Designing a minibinder for a Bacillales transposase/invertase

The target is a TIGR01784 family transposase/invertase from Bacillales, or possibly one domain of it.

Target sequence: MKEAMDKWEDLSRDPKARFEYESHLKAVLDDMAAVREAEKRYEKAIKKGLEEGIEKGIEQGISQGISQGLEQGKRENARAIAIKLLDIGMNLEKILEITGLEKADIEKV

Starting binder: SLPTLEETARSLYEESERQIKLIEDQLKEADPDDKKKRKTLKEIRENLKNSAKAYKNLLEEVQAQQ

All structures and binding effects here are computed and would need confirming by experiment.

1. In the binder's first helix, Leu5 rests against target Ile66, and Gln19 hydrogen-bonds to the backbone of target Ile98 and Thr99. Does L5A with Q19R favour binding or disfavour it? Prediction: it strongly disfavours it. No reliable complex emerges. Alanine may leave Ile66 uncovered, and arginine may fit the backbone site poorly.

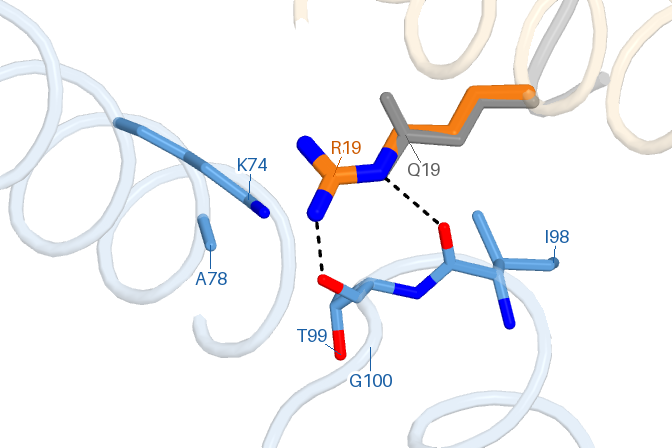
Q19R near target Lys74, Ile98 and Thr99, with the old side chain gray, the new one orange and target residues blue. Each close-up shows one of several predicted models, with close polar atoms joined by dashes; the text counts only contacts that most of the models share.

2. Binder Leu12, also in the first helix, lies against target Leu70 and Lys74. With L12F and Q19Y, is binding tighter or looser than for the current lead, still the starting design? Prediction: much looser. The binder finds no dependable placement, perhaps because aromatic rings crowd these sites.

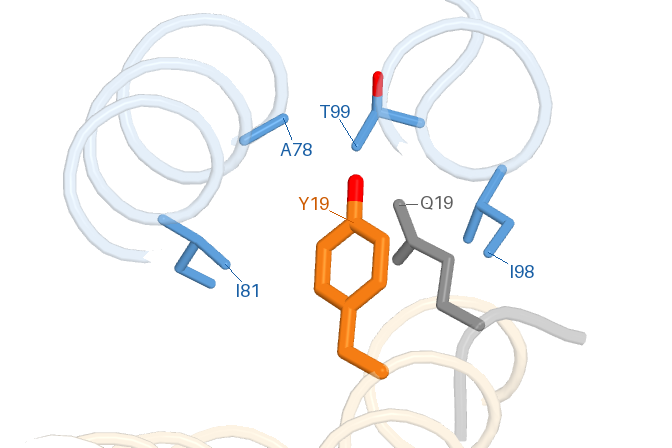
Q19Y near target Ile81, Ile98 and Thr99.

3. Binder Glu15 only grazes target Lys74 and Thr99. Does E15V, paired with L5K beside target Ile66, do anything to binding? Prediction: yes, it weakens it greatly. Binder Lys5 still reaches Ile66 and Thr8 gains a hydrogen bond to target Ser67, but Val15 has no lasting contact. A charge beside a hydrophobic residue, or the loss of an acid near Lys74, could be responsible.

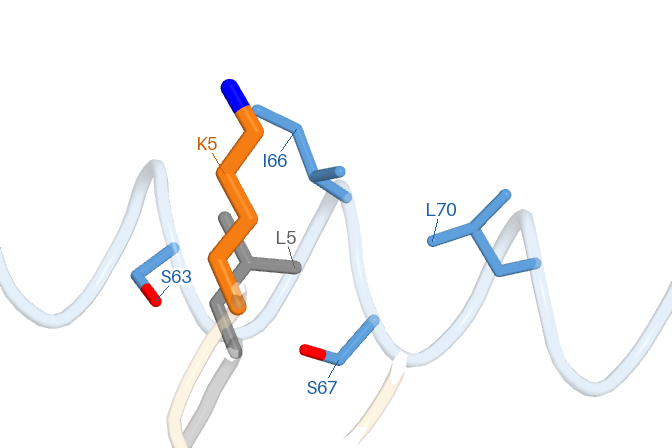
L5K beside target Ser63, Ile66, Ser67 and Leu70.

4. Binder Ala9, in the first helix, and Asp34, in the loop, make no regular target contact. Do A9S and D34E compromise binding? Prediction: no, the mutant roughly matches the current lead. Binder Ser9 brushes target Leu70 and Leu58 now meets it too, while Glu34 stays clear. These mild changes seem too peripheral to matter.

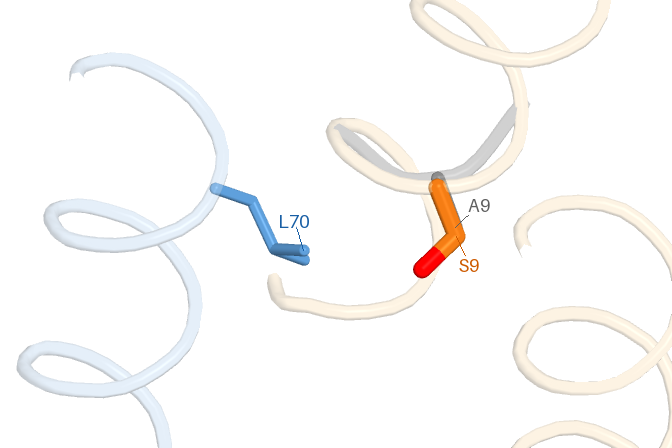
A9S beside target Leu70.

5. Thr40, in the binder's second helix, sits against target Lys84 and Ile88. Does T40W, with L5M next to target Ile66, help binding or hinder it? Prediction: it hinders it severely. No convincing complex forms. Tryptophan may be too large here, though methionine could also be a poor substitute for leucine.

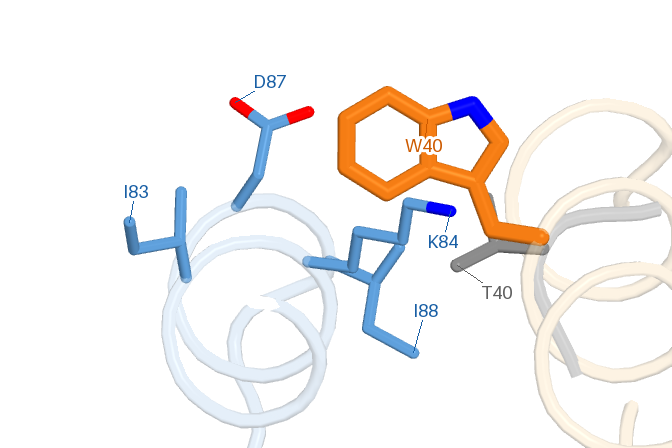
T40W near target Lys84, Asp87 and Ile88.

6. Binder Leu22, in the first helix, touches target Glu97 and Ile98, while Glu43, in the second, skims target Lys84. Does the L22Y, E43R mutant bind more tightly or more loosely? Prediction: far more loosely. Its placement is uncertain. Tyrosine could overfill the leucine's space, and arginine could repel Lys84.

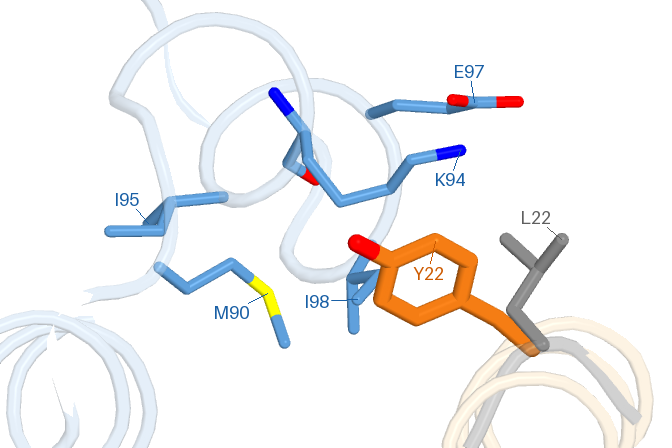
L22Y, laid onto the earlier design's pose, near target Lys94, Glu97 and Ile98.

7. Binder Gln26, in the first helix, lies against target Met90 and Lys94, and Lys36, in the second, forms a salt bridge with target Asp87. Do Q26E and K36Y affect binding at all? Prediction: yes, they strengthen it, and this mutant becomes the current lead. Glu26 keeps the glutamine's contacts and adds a salt bridge to Lys94. Tyr36 hydrogen-bonds to Asp87 and leans on target Ile88. Charge pairing, added hydrophobic contact or both may account for the gain.

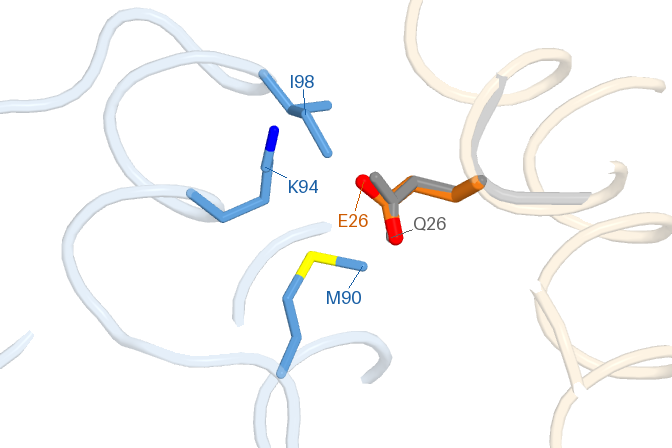
Q26E beside target Met90, Lys94 and Ile98.

8. Binder Leu5 covers target Ile66, and Thr40 meets target Lys84 and Ile88. Do L5T and T40D impair binding relative to the current lead? Prediction: yes, badly. The model cannot place the binder reliably. Threonine offers less hydrophobic surface than leucine, and aspartate may be costly to bury against Ile88.

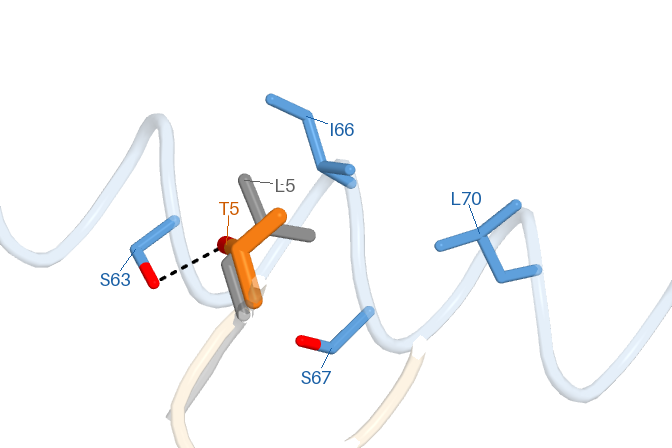
L5T near target Ser63, Ile66, Ser67 and Leu70.

9. Binder Ser11, in the first helix, has no lasting target contact, and Ser51, in the second, just brushes target Asn77. Does S11R with S51N favour binding or disfavour it? Prediction: it favours it, and both changes join the current lead. Arg11 forms a salt bridge with target Glu71, while Asn51 stays marginal. Binder Leu5 also gains contact with target Ser67, Glu15 settles against target Lys74, and Ser16 hydrogen-bonds to that lysine. Arginine's long reach may help seat the helix, although its effect is not isolated.

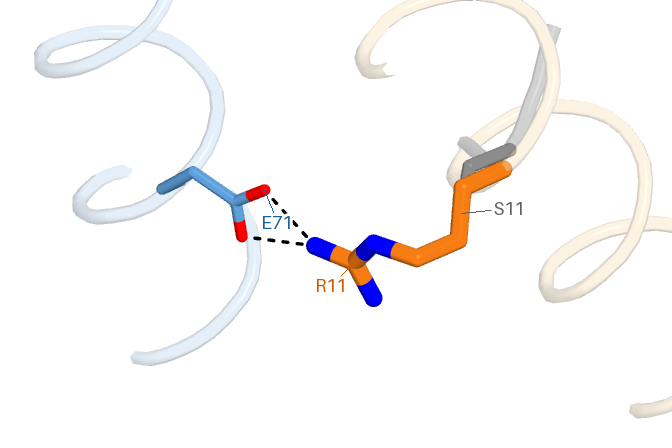
S11R beside target Glu71.

10. Neither binder Ala9 nor Gln65, at the end of the second helix, engages the target. Do A9S and Q65A tighten binding or loosen it? Prediction: neither; the mutant binds about as well. Ser9 again grazes target Leu70 and Ala65 stays away, so the interface probably depends little on either.

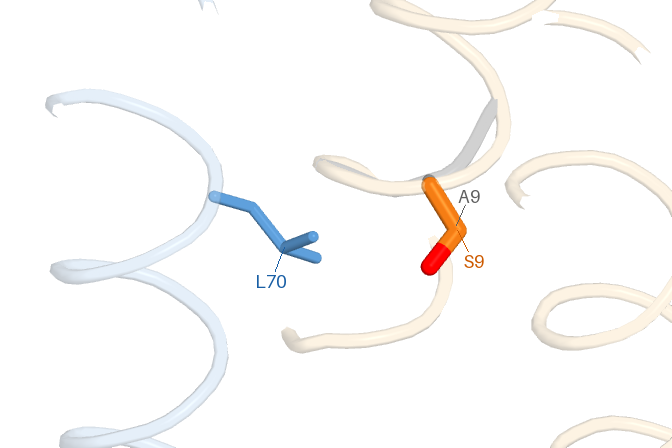
A9S next to target Leu70.

11. In the binder's second helix, Lys37 rests on target Ile88 and Leu48 on target Ile81. Do K37I and L48Q make any difference to binding? Prediction: yes, they weaken it sharply. Ile37 and Gln48 keep those contacts, Gln48 adds a hydrogen bond to target Asn77, and binder Tyr36 presses against target Asp87. However, binder Ser16 loses its bond to target Lys74. Burying a polar amide against Ile81 may cost more than the new bond repays.

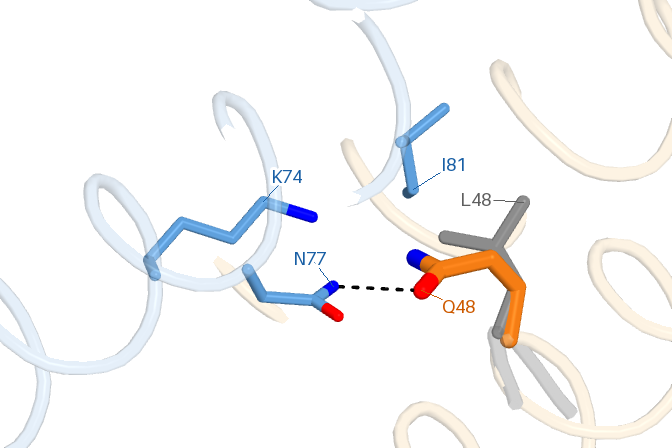
L48Q near target Lys74, Asn77 and Ile81.

12. Binder Glu15 lies along target Lys74, and Lys37 along target Ile88. Do E15D and K37R compromise binding? Prediction: no, it stays about level. Asp15 adds a salt bridge to Lys74, and Arg37 a hydrogen bond to the backbone of Ile88. Both retain the original charge and contact, and the new bonds may merely replace bonds to water.

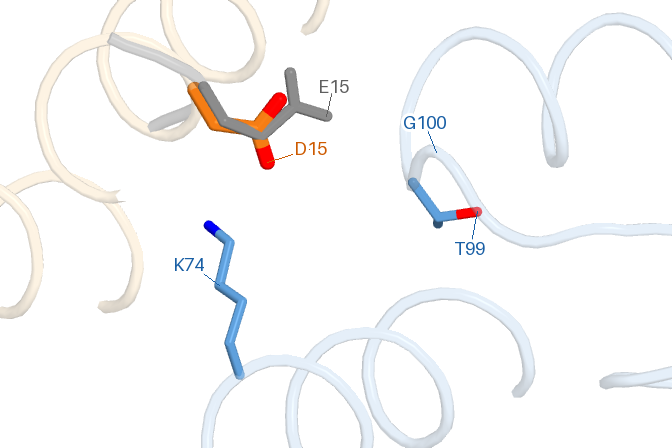
E15D near target Lys74, Thr99 and Gly100.

13. Binder Arg10, in the first helix, is clear of the target, whereas Glu26 touches target Met90 and pairs with target Lys94. Is R10K with E26L good or bad for binding? Prediction: neither, it seems. Lys10 stays clear, and Leu26 keeps only Met90. Binder Tyr55 gains contact with target Lys74 as Ile23 loses target Ile98. The salt bridge appears dispensable, perhaps offset by leucine's hydrophobic contact.

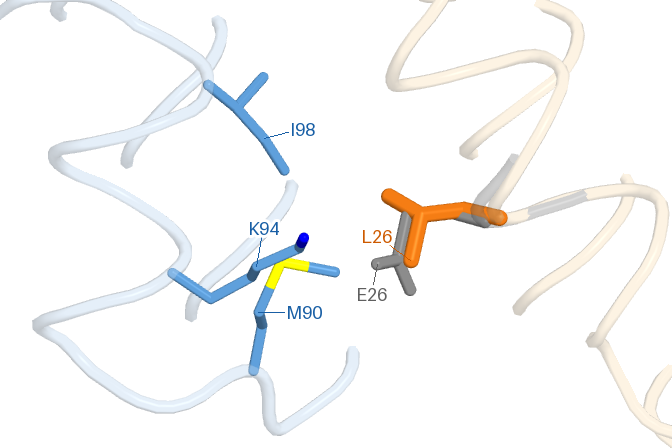
E26L beside target Met90, Lys94 and Ile98.

14. Binder Tyr36 touches target Asp87 and Ile88, while Lys53, in the same helix, has no target partner. Is the Y36K, K53R mutant a tighter or looser binder? Prediction: about the same. Lys36 restores the salt bridge to Asp87, which plausibly makes up for the tyrosine's contacts. Arg53 stays out of the interface, and binder Leu5 slips off target Ser67.

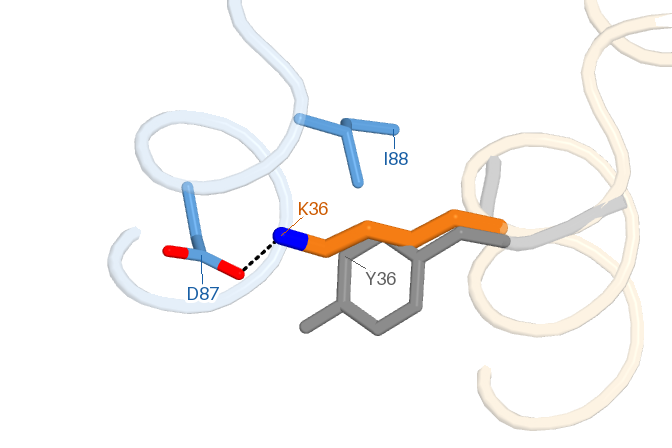
Y36K beside target Asp87 and Ile88.

15. Binder Ile23, in the first helix, meets target Ile98, and Leu48 meets target Ile81. Do I23H and L48Q alter binding? Prediction: yes, they weaken it drastically. No trustworthy complex results, possibly because both put polar groups on hydrophobic surface. Its recurrence from mutant 11 makes L48Q suspect, without clearing I23H.

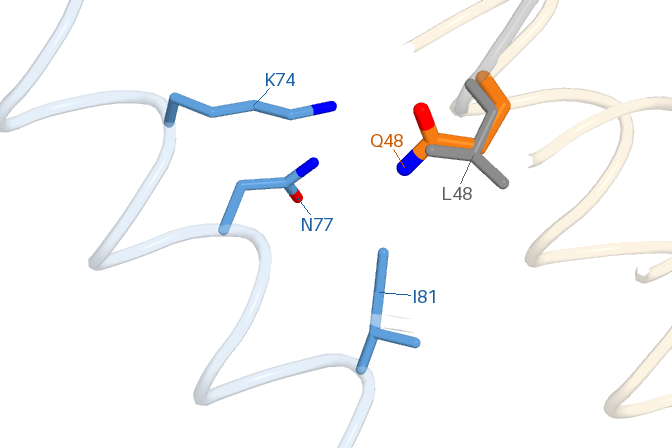
L48Q beside target Lys74, Asn77 and Ile81.

16. Arg18, in the binder's first helix, hydrogen-bonds to the backbone of target Glu97, near where Ile23 meets target Ile98. Do R18L and I23R harm binding? Prediction: yes, greatly. The binder has no well-defined position. Leucine's side chain cannot make that hydrogen bond, and arginine may bury a charge against Ile98.

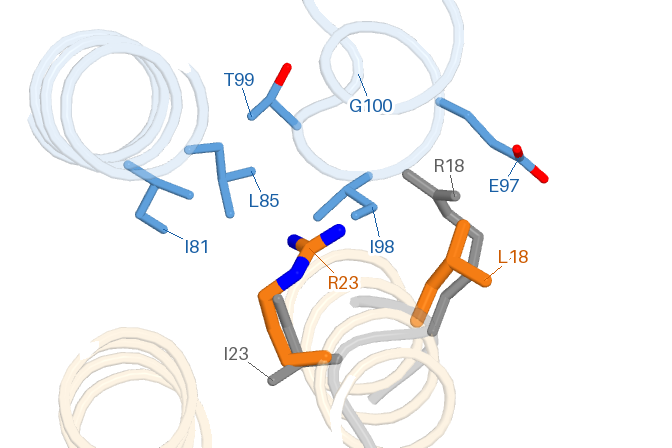
I23R and R18L, laid onto the earlier design's pose, near target Leu85, Glu97 and Ile98.

17. Binder Arg38, in the second helix, makes no regular target contact, unlike Tyr36 at target Asp87 and Ile88. Does Y36K with R38I favour binding or disfavour it? Prediction: apparently neither. Lys36 pairs with Asp87 and also reaches Ile88, seemingly doing the tyrosine's job, while Ile38 remains uninvolved.

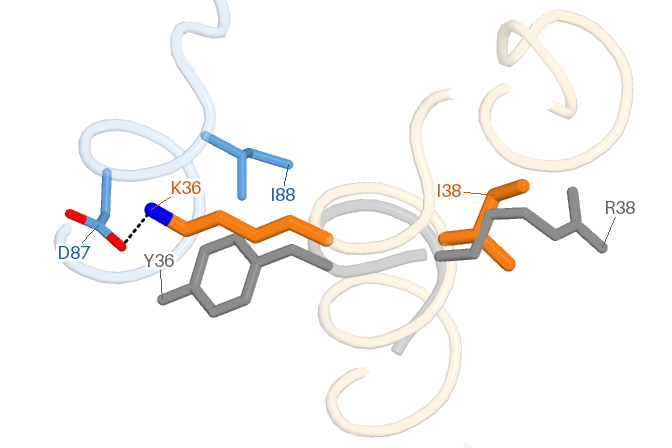
Y36K and R38I, with target Asp87 and Ile88.

18. Binder Ser16 hydrogen-bonds to target Lys74, and Tyr36 to target Asp87. Do S16T and Y36K leave binding tighter or looser? Prediction: much the same. Lys36 again pairs with Asp87. Thr16 only brushes Lys74, and binder Glu15 leaves that lysine as Tyr55 moves against it, suggesting that its partners can be exchanged.

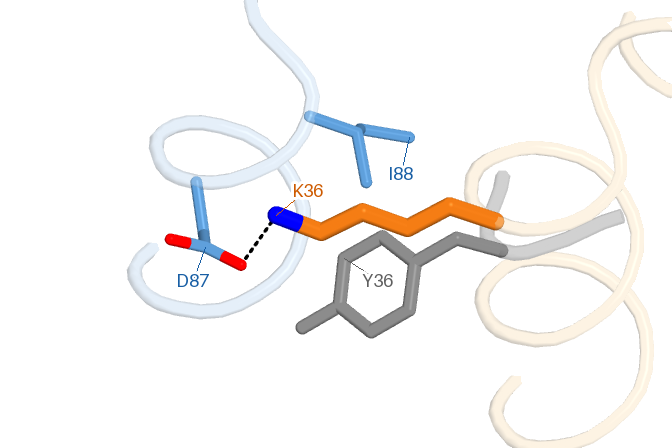
Y36K next to target Asp87 and Ile88.

The best design overall is mutant 9, which carries S11R, Q26E, K36Y and S51N and is predicted to bind better than the start, with a confidently modelled interface.

Final binder: SLPTLEETARRLYEESERQIKLIEDELKEADPDDKYKRKTLKEIRENLKNNAKAYKNLLEEVQAQQ

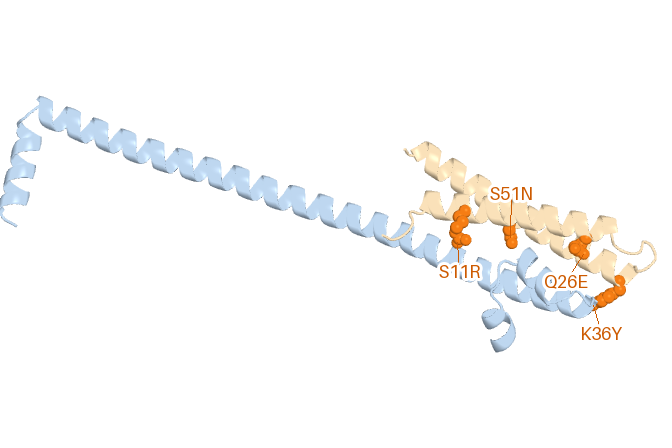
The final complex, with the target pale blue, the binder pale orange and side chains that differ from the start as orange spheres.

The predictions favour a binder that covers the target's hydrophobic helical surface with aliphatic side chains. Binder Leu5 and Leu12 serve target Ile66 and Leu70, Leu22 and Ile23 serve Ile98, and Thr40, Leu41, Ile44 and Leu48 serve the stretch from Ile81 to Ile88. Binder Arg18 and Gln19 are worth keeping for their hydrogen bonds to the target backbone at Glu97 and Ile98.

Around this core, the predictions favour complementary polar groups: binder Arg11 facing target Glu71, an acid at binder position 15 near target Lys74, and tyrosine or lysine at 36 facing target Asp87. Binder position 26 accepts glutamate or leucine, and 37 lysine or arginine. They argue against replacing Leu5, putting large rings at 12, 19, 22 or 40, or introducing new polar or charged groups at 23, 40 or 48. Since every mutant carries two changes, these preferences for individual positions remain inferences.